This tutorial follows a small binder for BamB, an outer membrane protein assembly factor, here from Prosthecobacter; the sequence shown may be only one domain of it. Nothing was measured: every structure, contact and ranking below was computed by a structure prediction model, and no binding data were collected.

Target sequence: MNLKLTDFLFTAFNGIVAAVHRGTGEILWKWQAPWGNGFVSLLPDGDRLIVSVSGYLYALDAWSGAQIWMNEMKGCGIGVASLASMSASTSHPHLAVAAAAAQESAAPGTFPGMMPGGMG
Starting binder sequence: SLSPEERAAIERAEAVIRRILAGGDAERIIAKLREALRVKGRSRRLIRVIQSFNDRKLSAEDFREVRRALQ

Computed backbone of the complex, before any changes:
Amino acid sequence: MNLKLTDFLFTAFNGIVAAVHRGTGEILWKWQAPWGNGFVSLLPDGDRLIVSVSGYLYALDAWSGAQIWMNEMKGCGIGVASLASMSASTSHPHLAVAAAAAQESAAPGTFPGMMPGGMG
Amino acid sequence: SLSPEERAAIERAEAVIRRILAGGDAERIIAKLREALRVKGRSRRLIRVIQSFNDRKLSAEDFREVRRALQ
């Protein structure tokens, strides 16, 4: 039986994205974002996987997990992104609220860092 | 047990892997590809290639070329 992209499940957290075989649970690949370590938004888009984390946007090859491109999204902030194409969308309002609450509870003078998209 | 088409696909994929990678790395991946043949599943061969390319952070284009050769 041939492997198909419909056999893949994608999961992500802490700037890490992984593909897992839906039938066996075997990890097929992992990818660590070079920039960003927060909540991750995913959008499958054909044979690519669109990844947003900490204001950075990436495209991965869905088969191999190899990065195809990256965009720093300068000026867009570091919040949890909603993603859409003409055929699919994803949003994480619960994660956006949780991320905002976590930043609000940080001590004065604590910054999220100089991430693409500025301070959130 | 391998059909002529399957043998040809494997030989094409091995040739691509040897072109892409230095000798020792290429032979390690080829060994994993050949190990997967014992399971007698096309899915297992491609999974081994995926995992091997992921460990070495090889490009999507290189992976696609090997995947095409295995088809």

The starting design was a 71-residue helical protein that met the target mainly through its helices 3 and 4. On helix 3, the side chain of binder Ser43 hydrogen-bonded to the backbone of target Met1 and Leu3. Binder Leu46, Ile47 and Ile50 formed a greasy stripe over target Leu3, Leu28, Trp29 and Trp63. Nearby, binder Arg44 formed a salt bridge with target Glu26, and binder Gln51 hydrogen-bonded to that same glutamate and to the backbone of target Ile27. Binder Asn54 lay against target Trp29 and hydrogen-bonded to the backbone of target Lys30. On helix 4, binder Ala60 sat against target Asp61, while binder Phe63 and Arg67 covered target Trp63. This was the first working design.

## Leu37 to Ala, Ser52 to Ile

This mutant carried two edits, on binder helices 2 and 3, and it ranked higher than the starting design, becoming the new working design. Neither position held a lasting contact with the target before or after. The one recorded gain was binder Ile47 reaching target Leu3. The contacts don't explain much here; the edits may have acted through the binder's own fold, and the pair can't be separated.

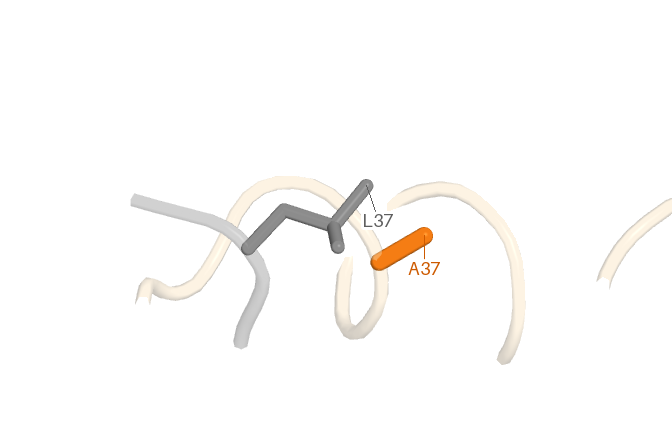
Binder Leu37 to Ala, with the old side chain in gray and the new one in orange; no target residue is close enough to be drawn. Dashes in these pictures mark polar contacts in a single prediction; only those that persist from model to model count as bonds in the text.

## Asp25 to Leu, Gln51 to Arg

With these edits on helices 2 and 3, the modelled interface improved, and both were carried forward. Position 25 didn't touch the target in either form. At 51, Gln had hydrogen-bonded to target Glu26; Arg formed a salt bridge with it and kept the hydrogen bond to the backbone of target Ile27. Binder Asn54 also gained a hydrogen bond to the backbone of target Ser64, though some packing on target Leu3 and Leu28 was lost. A positive charge beside Glu26 probably helped, but Asp25 to Leu may share the credit.

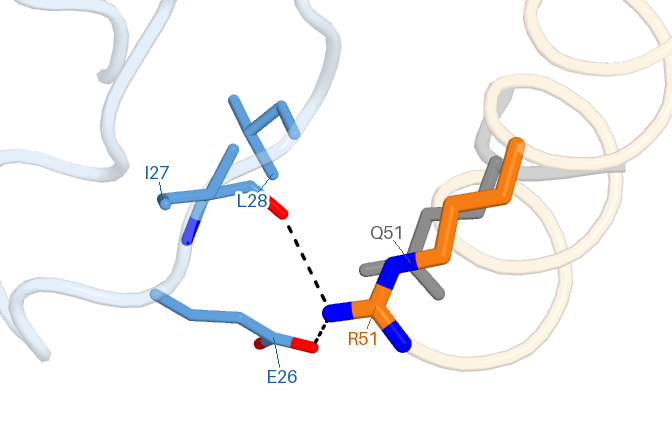
Binder Gln51 to Arg beside target Glu26, Ile27 and Leu28.

## Ile50 to Tyr, Phe63 to Tyr, Arg67 to Tyr

Three tyrosines entered at once, and this mutant was predicted to diminish binding severely, so the working design stayed as it was. Binder Ile50 had rested on target Trp29, Phe63 on target Trp63 and Ser64, and Arg67 on target Trp63. The model didn't settle on a reliable placement for the mutant, so its new contacts can't be read. Tyr is bulkier than Ile and more polar than Phe, which may have suited this greasy surface poorly; which edit did the harm is unknown.

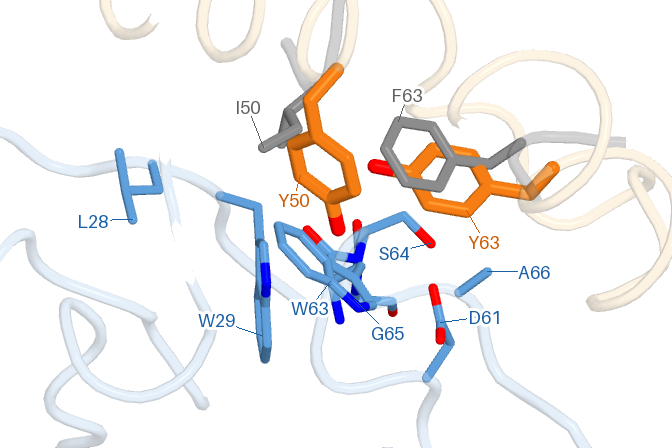
Binder Ile50 to Tyr and Phe63 to Tyr, laid onto the earlier design's pose, near target Trp29, Trp63 and Ser64.

## Ile20 to Phe, Arg48 to Glu

These edits, on helices 1 and 3, were expected to hurt badly, and neither was kept. Neither original residue had a steady partner on the target, and the mutant's own pose was too uncertain to interpret. Arg48 to Glu reverses a charge and Ile20 to Phe adds bulk; either might disturb the binder itself, but the contacts can't show which.

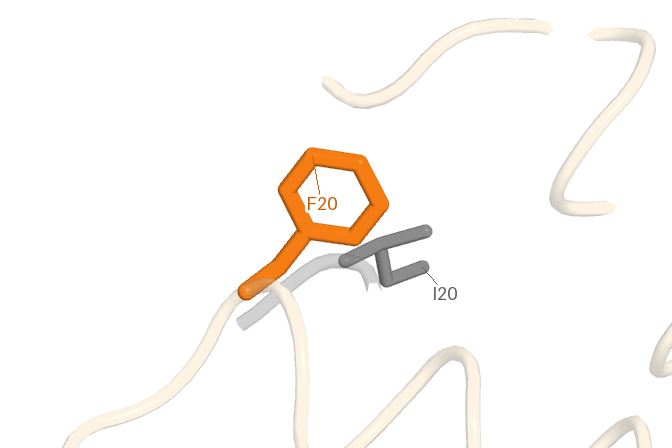
Binder Ile20 to Phe, laid onto the earlier design's pose; no target residue is close enough to be drawn.

## Arg48 to Glu, Arg56 to Ala

The same charge reversal at 48, now paired with an edit at 56, again ranked far lower, and the working design was unchanged. Neither position touched the target, yet the interface shifted around them. Binder Ser43 lost its hydrogen bonds to the backbone of target Met1 and Leu3, and binder Ile50 left target Trp29. In exchange, Leu46 reached target Asp7, and Ile47 reached target His21 and Thr24. The drop probably reflects this shift away from the earlier anchor points.

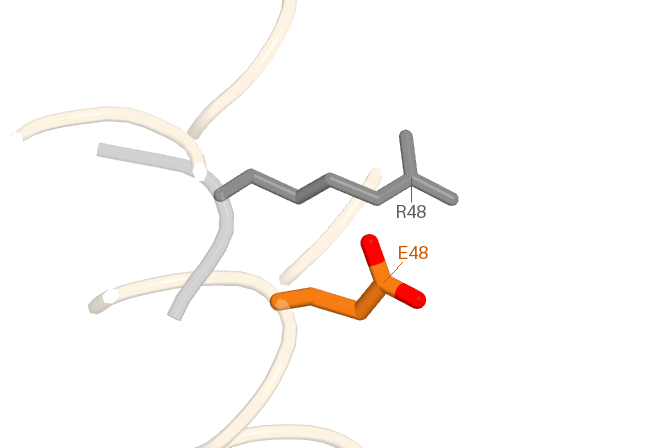
Binder Arg48 to Glu; no target residue is close enough to be drawn.

## Ile50 to Glu, Phe63 to His

Two greasy side chains gave way to polar ones, and the mutant was predicted to destabilize the complex strongly; the working design held. Ile50 had covered target Trp29, and Phe63 had covered target Trp63 and Ser64. No dependable pose came back. A charged Glu is a poor match for the face of a tryptophan, and His is more polar than Phe, so lost greasy contact is a likely reason, with the two shares unresolved.

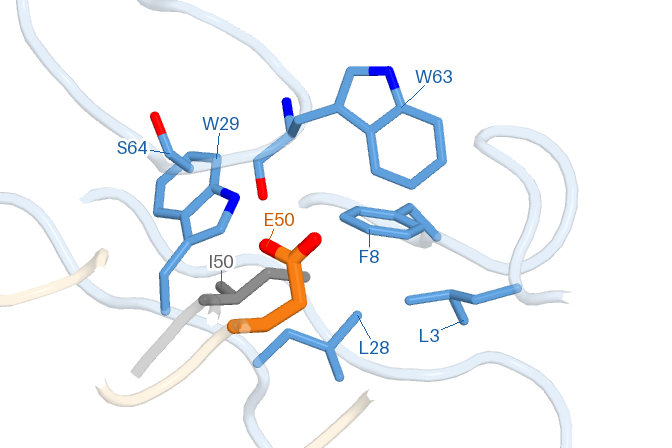
Binder Ile50 to Glu, laid onto the earlier design's pose, with target Phe8, Leu28 and Trp29 among the residues drawn.

## Ile50 to Ala, Arg51 to Gln

This mutant trimmed position 50 and returned 51 to its starting residue. The modelled interface deteriorated sharply, and neither edit was adopted. In the working design, Ile50 lay on target Trp29, while Arg51 paired with target Glu26 and hydrogen-bonded to the backbone of target Ile27. The replacements' contacts couldn't be judged. Ala offers less greasy surface than Ile, and Gln lacks the charge of Arg; either loss could have contributed.

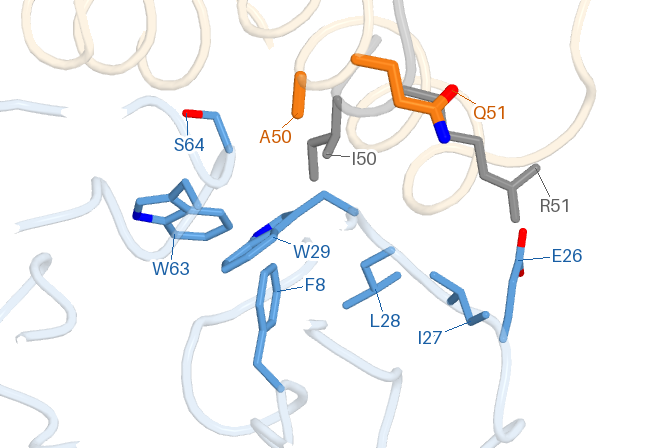
Binder Ile50 to Ala and Arg51 to Gln, with target Glu26, Leu28 and Trp29 among the residues drawn.

## Arg42 to Ser, Ala60 to Asn, Arg67 to Val

Spread over helices 3 and 4, these three edits ranked far lower together, leaving the working design in place. Arg42 had only grazed target Asn2, but Ala60 sat against target Asp61, and Arg67 lay along target Trp63. The mutant had no trustworthy pose. Val is shorter than Arg and uncharged, so cover over Trp63 may have been lost, though the larger Asn at 60 is just as open to suspicion.

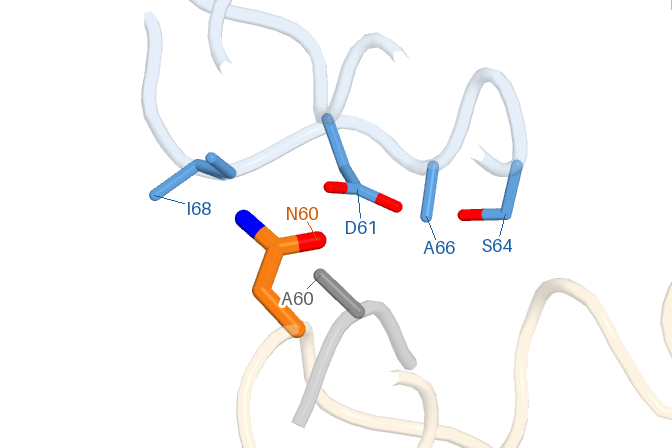
Binder Ala60 to Asn, laid onto the earlier design's pose, near target Asp61, Ser64 and Ala66.

## Arg42 to Leu, Leu46 to Trp, Ser59 to Ile

These edits were expected to hurt greatly, and none went forward. Leu46 had packed against target Leu3; Arg42 and the loop residue Ser59 had made only slight contact, with target Asn2 and Ala66 respectively. The model gave no firm placement for the new side chains. Trp is much larger than Leu and may not have fitted beside Leu3, but the mutant doesn't isolate that edit.

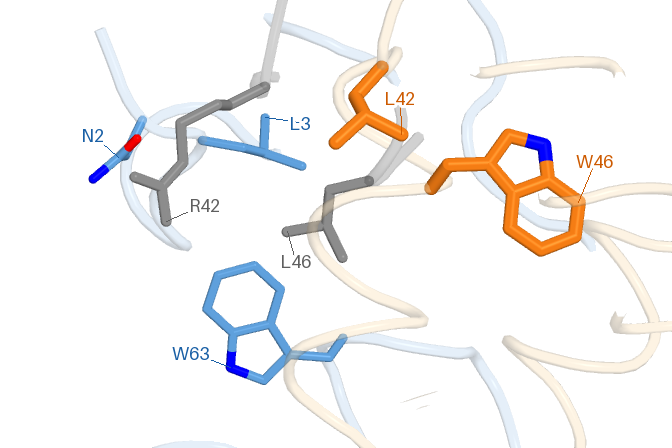
Binder Leu46 to Trp and Arg42 to Leu, laid onto the earlier design's pose, near target Asn2, Leu3 and Trp63.

## Arg51 to Phe, Arg67 to Ala

Both edits removed an arginine, and the mutant was predicted to diminish binding by a wide margin. The working design was retained. Arg51 had held target Glu26 by a salt bridge, and Arg67 had covered target Trp63. With the mutant's pose unresolved, no replacement contact can be claimed. Phe can't answer Glu26's negative charge, and Ala is too small to cover much of Trp63, so both losses are plausible causes.

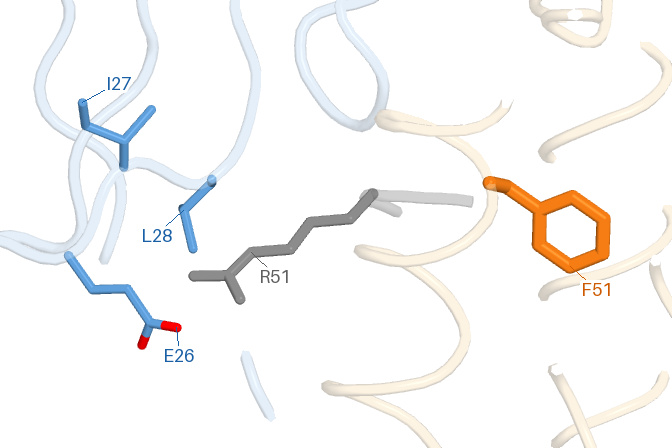
Binder Arg51 to Phe, laid onto the earlier design's pose, near target Glu26, Ile27 and Leu28.

## Ala60 to Trp, Arg67 to Ile

On helix 4, this pair of edits was predicted to destabilize the complex heavily, and the working design didn't change. Ala60 had been a small residue against target Asp61, and Arg67 a long one over target Trp63. Their replacements couldn't be placed with any assurance. Crowding by the much larger Trp is a reasonable inference, but losing Arg67 may have mattered as much.

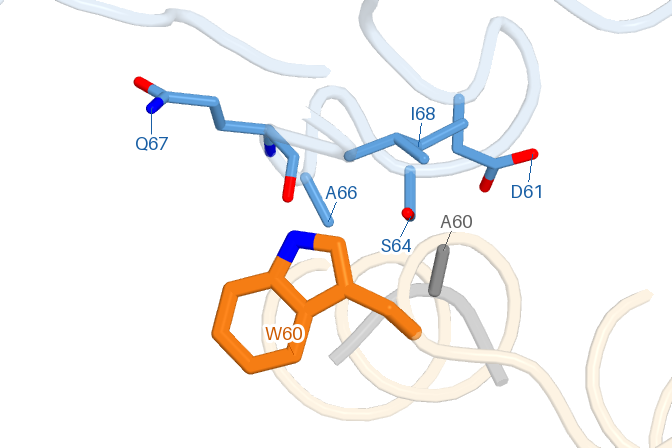
Binder Ala60 to Trp, laid onto the earlier design's pose, near target Asp61, Ser64 and Ala66.

## Asn54 to Leu, Ala60 to Leu

Two leucines replaced a polar residue and a small one, and the mutant ranked far below the working design, which carried on unaltered. Asn54 had lain on target Trp29 while hydrogen-bonding to the backbone of target Lys30 and Ser64; Ala60 had touched target Asp61. The new pose was unclear. A Leu side chain can't form hydrogen bonds, so those at 54 would be lost, though added bulk at 60 may also have counted.

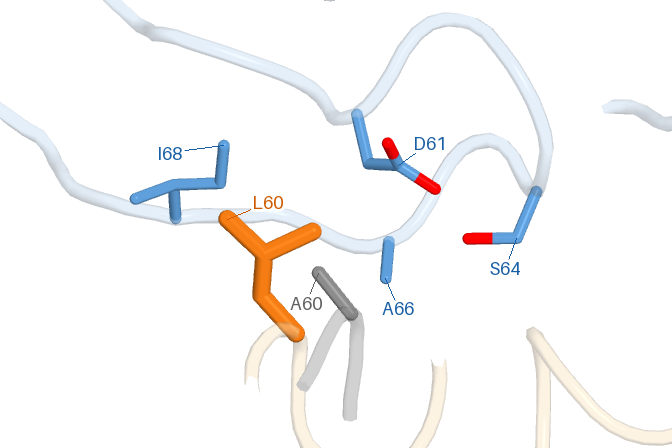
Binder Ala60 to Leu, laid onto the earlier design's pose, near target Asp61, Ser64 and Ala66.

## Arg42 to Lys, Leu46 to Ile, Arg51 to Gln

All three edits were mild in size, yet the modelled interface deteriorated greatly, and the working design stood. Here the contacts could be read. Lys42 still skimmed target Asn2, and Ile46 still packed on target Leu3. Gln51 hydrogen-bonded to target Glu26 and to the backbone of target Ile27, but the salt bridge was gone. Binder Asn54 also lost its bond to the backbone of target Ser64, while binder Arg64 gained a salt bridge with target Asp61. The missing charge pair at Glu26 may have mattered, but the contacts don't account for so large a fall.

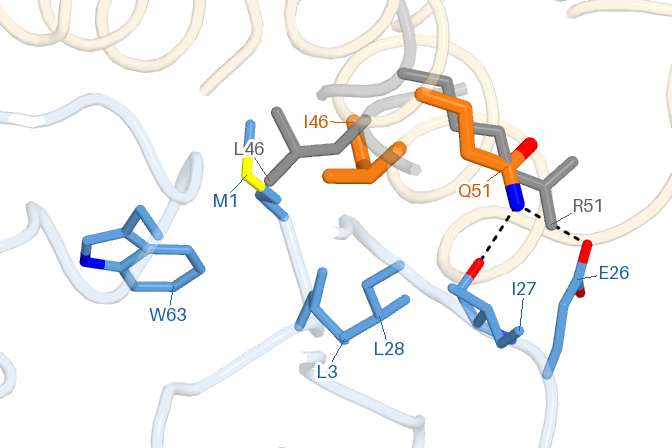
Binder Arg51 to Gln and Leu46 to Ile, with target Leu3, Glu26 and Leu28 among the residues drawn.

## Leu58 to Ile, Phe63 to Met

One loop edit and one helix 4 edit made up this mutant, which was expected to hurt a great deal; both were dropped. Leu58 had met target Ala66 only lightly, whereas Phe63 had covered target Trp63 and Ser64. No settled arrangement emerged. Met is greasy but not aromatic, so it may have been a weaker partner for Trp63, if the change at 58 wasn't the cause.

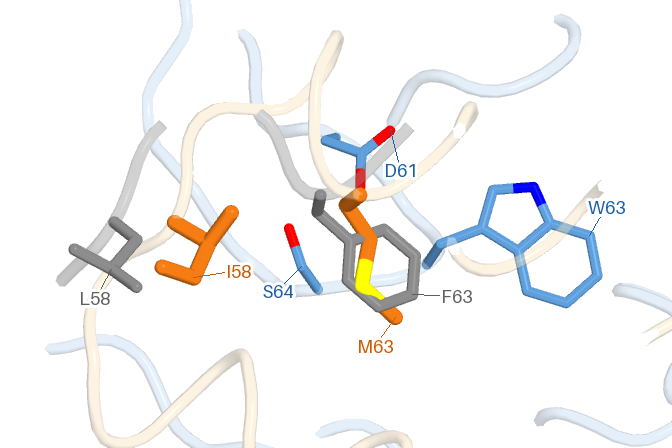
Binder Phe63 to Met and Leu58 to Ile, near target Asp61, Trp63 and Ser64.

## Arg42 to Thr, Leu46 to Val, Phe63 to Met

Met at 63 appeared again, now with two helix 3 edits, and again the mutant ranked far lower, so the working design remained. Leu46 had packed on target Leu3 and Phe63 on target Trp63 and Ser64, with Arg42 just brushing target Asn2. The model left the new contacts undetermined. Val is smaller than Leu, and Met lacks Phe's ring; reduced cover at either place could explain the result.

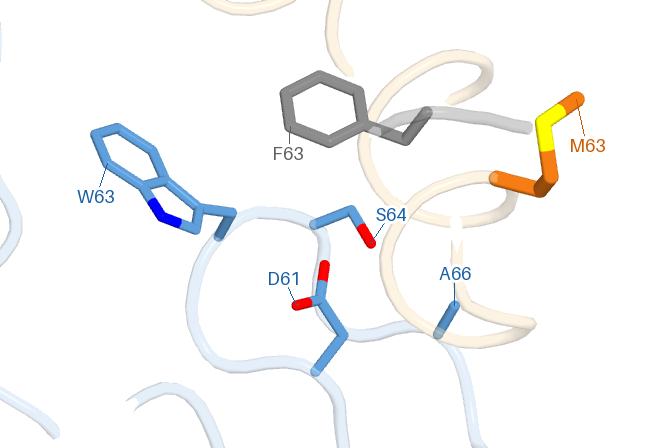
Binder Phe63 to Met, laid onto the earlier design's pose, near target Asp61, Trp63 and Ser64.

## Arg42 to Leu, Ser43 to Val

These neighboring edits on helix 3 were predicted to diminish binding severely, and the working design kept its Arg and Ser. Ser43 had hydrogen-bonded to the backbone of target Met1 and Leu3; Arg42 had made marginal contact with target Asn2. The mutant's pose couldn't be relied on. Val has no polar group in its side chain to replace those hydrogen bonds, a likely reason, though Leu42 came along with it.

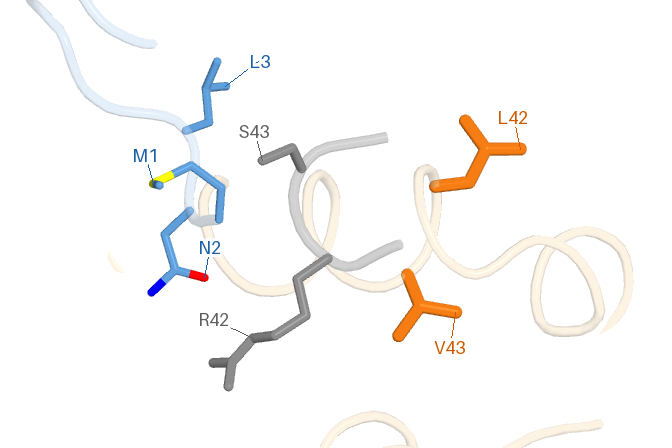
Binder Ser43 to Val and Arg42 to Leu, laid onto the earlier design's pose, near target Met1, Asn2 and Leu3.

## Gly23 to Glu, Arg56 to Ala, Arg68 to Glu

This mutant, with edits on helices 2, 3 and 4, was predicted to stabilize the complex and became the working design. None of the three positions had a steady contact with the target, before or after, so the contacts offer no explanation. Gly tends to loosen helices, and replacing it may have firmed up helix 2, but the edits weren't separated. Arg56 to Ala had appeared earlier beside Arg48 to Glu in a much poorer mutant, which throws more suspicion on the change at 48.

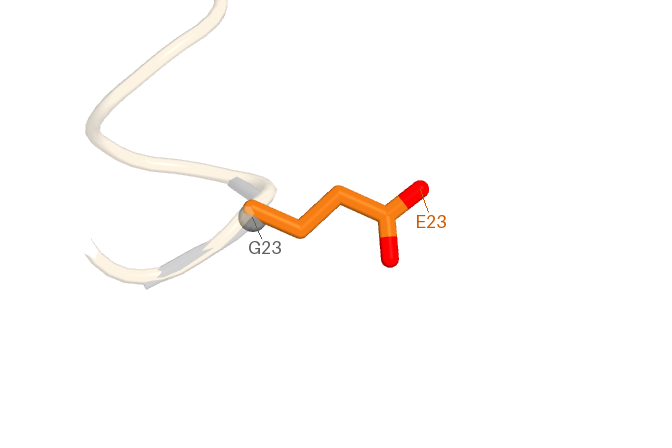
Binder Gly23 to Glu; no target residue is close enough to be drawn.

## Ile47 to Val, Leu58 to Val

Both edits trimmed greasy side chains slightly, yet the mutant ranked far lower and was not adopted. Val47 kept touching target Leu28 and added target His21 and Glu26, while Val58 still made only faint contact with target Ala66. Elsewhere, binder Ile50 reached target Phe8, but binder Ser43 lost its hydrogen bonds to the backbone of target Met1 and Leu3. That loss may outweigh the added packing, as a smaller residue at 47 let the interface shift.

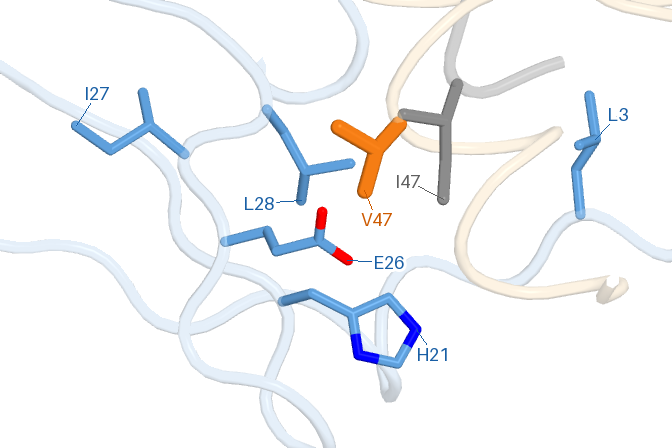
Binder Ile47 to Val, with target His21, Glu26 and Leu28 among the residues drawn.

## The best design

The best design was the mutant that added Gly23 to Glu, Arg56 to Ala and Arg68 to Glu to the four edits already kept: Leu37 to Ala, Ser52 to Ile, Asp25 to Leu and Gln51 to Arg. It ranked far higher than the starting design.

Final binder sequence: SLSPEERAAIERAEAVIRRILAEGLAERIIAKLREAARVKGRSRRLIRVIRIFNDAKLSAEDFREVREALQ

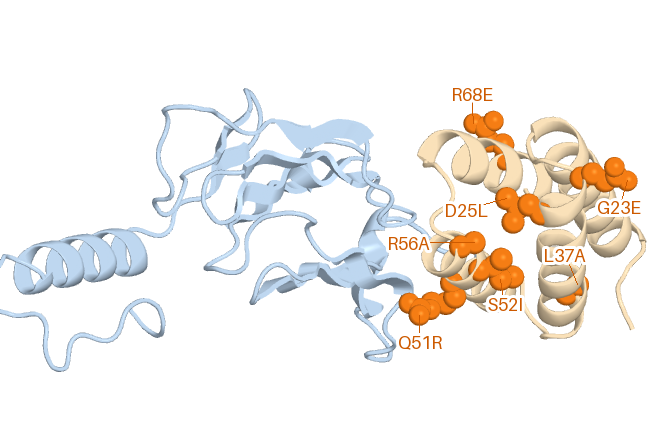
The whole final complex, with the target in pale blue, the binder in pale orange, and the side chains that differ from the start shown as orange spheres.

## What this target wants from a binder

The predictions favor a greasy stripe on helix 3. Leu46 covers target Leu3, Ile47 covers target Leu28, and Ile50 covers target Trp29. Larger, smaller or charged replacements at 50 all came in mutants that fell far, as did Trp, Ile and Val at 46 and Val at 47.

Around that stripe, they favor side chains that hydrogen-bond to the target's backbone: Ser43 to Met1 and Leu3, and Asn54 to Lys30 and Ser64. Mutants that lost the Ser43 bonds ranked far lower, even when they gained packing.

On helix 4, Phe63 and Arg67 share target Trp63. The predictions favor a side chain that is both aromatic and nonpolar at 63, since Tyr, His and Met all appeared in poor mutants, and a long, positively charged one at 67. Beside target Asp61, position 60 seems to want something small; Asn, Leu and Trp all came with large drops.

Arg is favored at 51, near target Glu26, over Gln or Phe. The reason is less sure, because the final model shows Arg51 packing on target Leu28 and no longer lists the salt bridge.

Away from the contacts, Arg48 is best left alone: Glu there featured in two poor mutants. Yet all the kept edits except Gln51 to Arg were also at positions without steady target contact, so such sites deserve attention too. Nearly every mutant combined edits, so these are leanings about positions, not proof about single residues.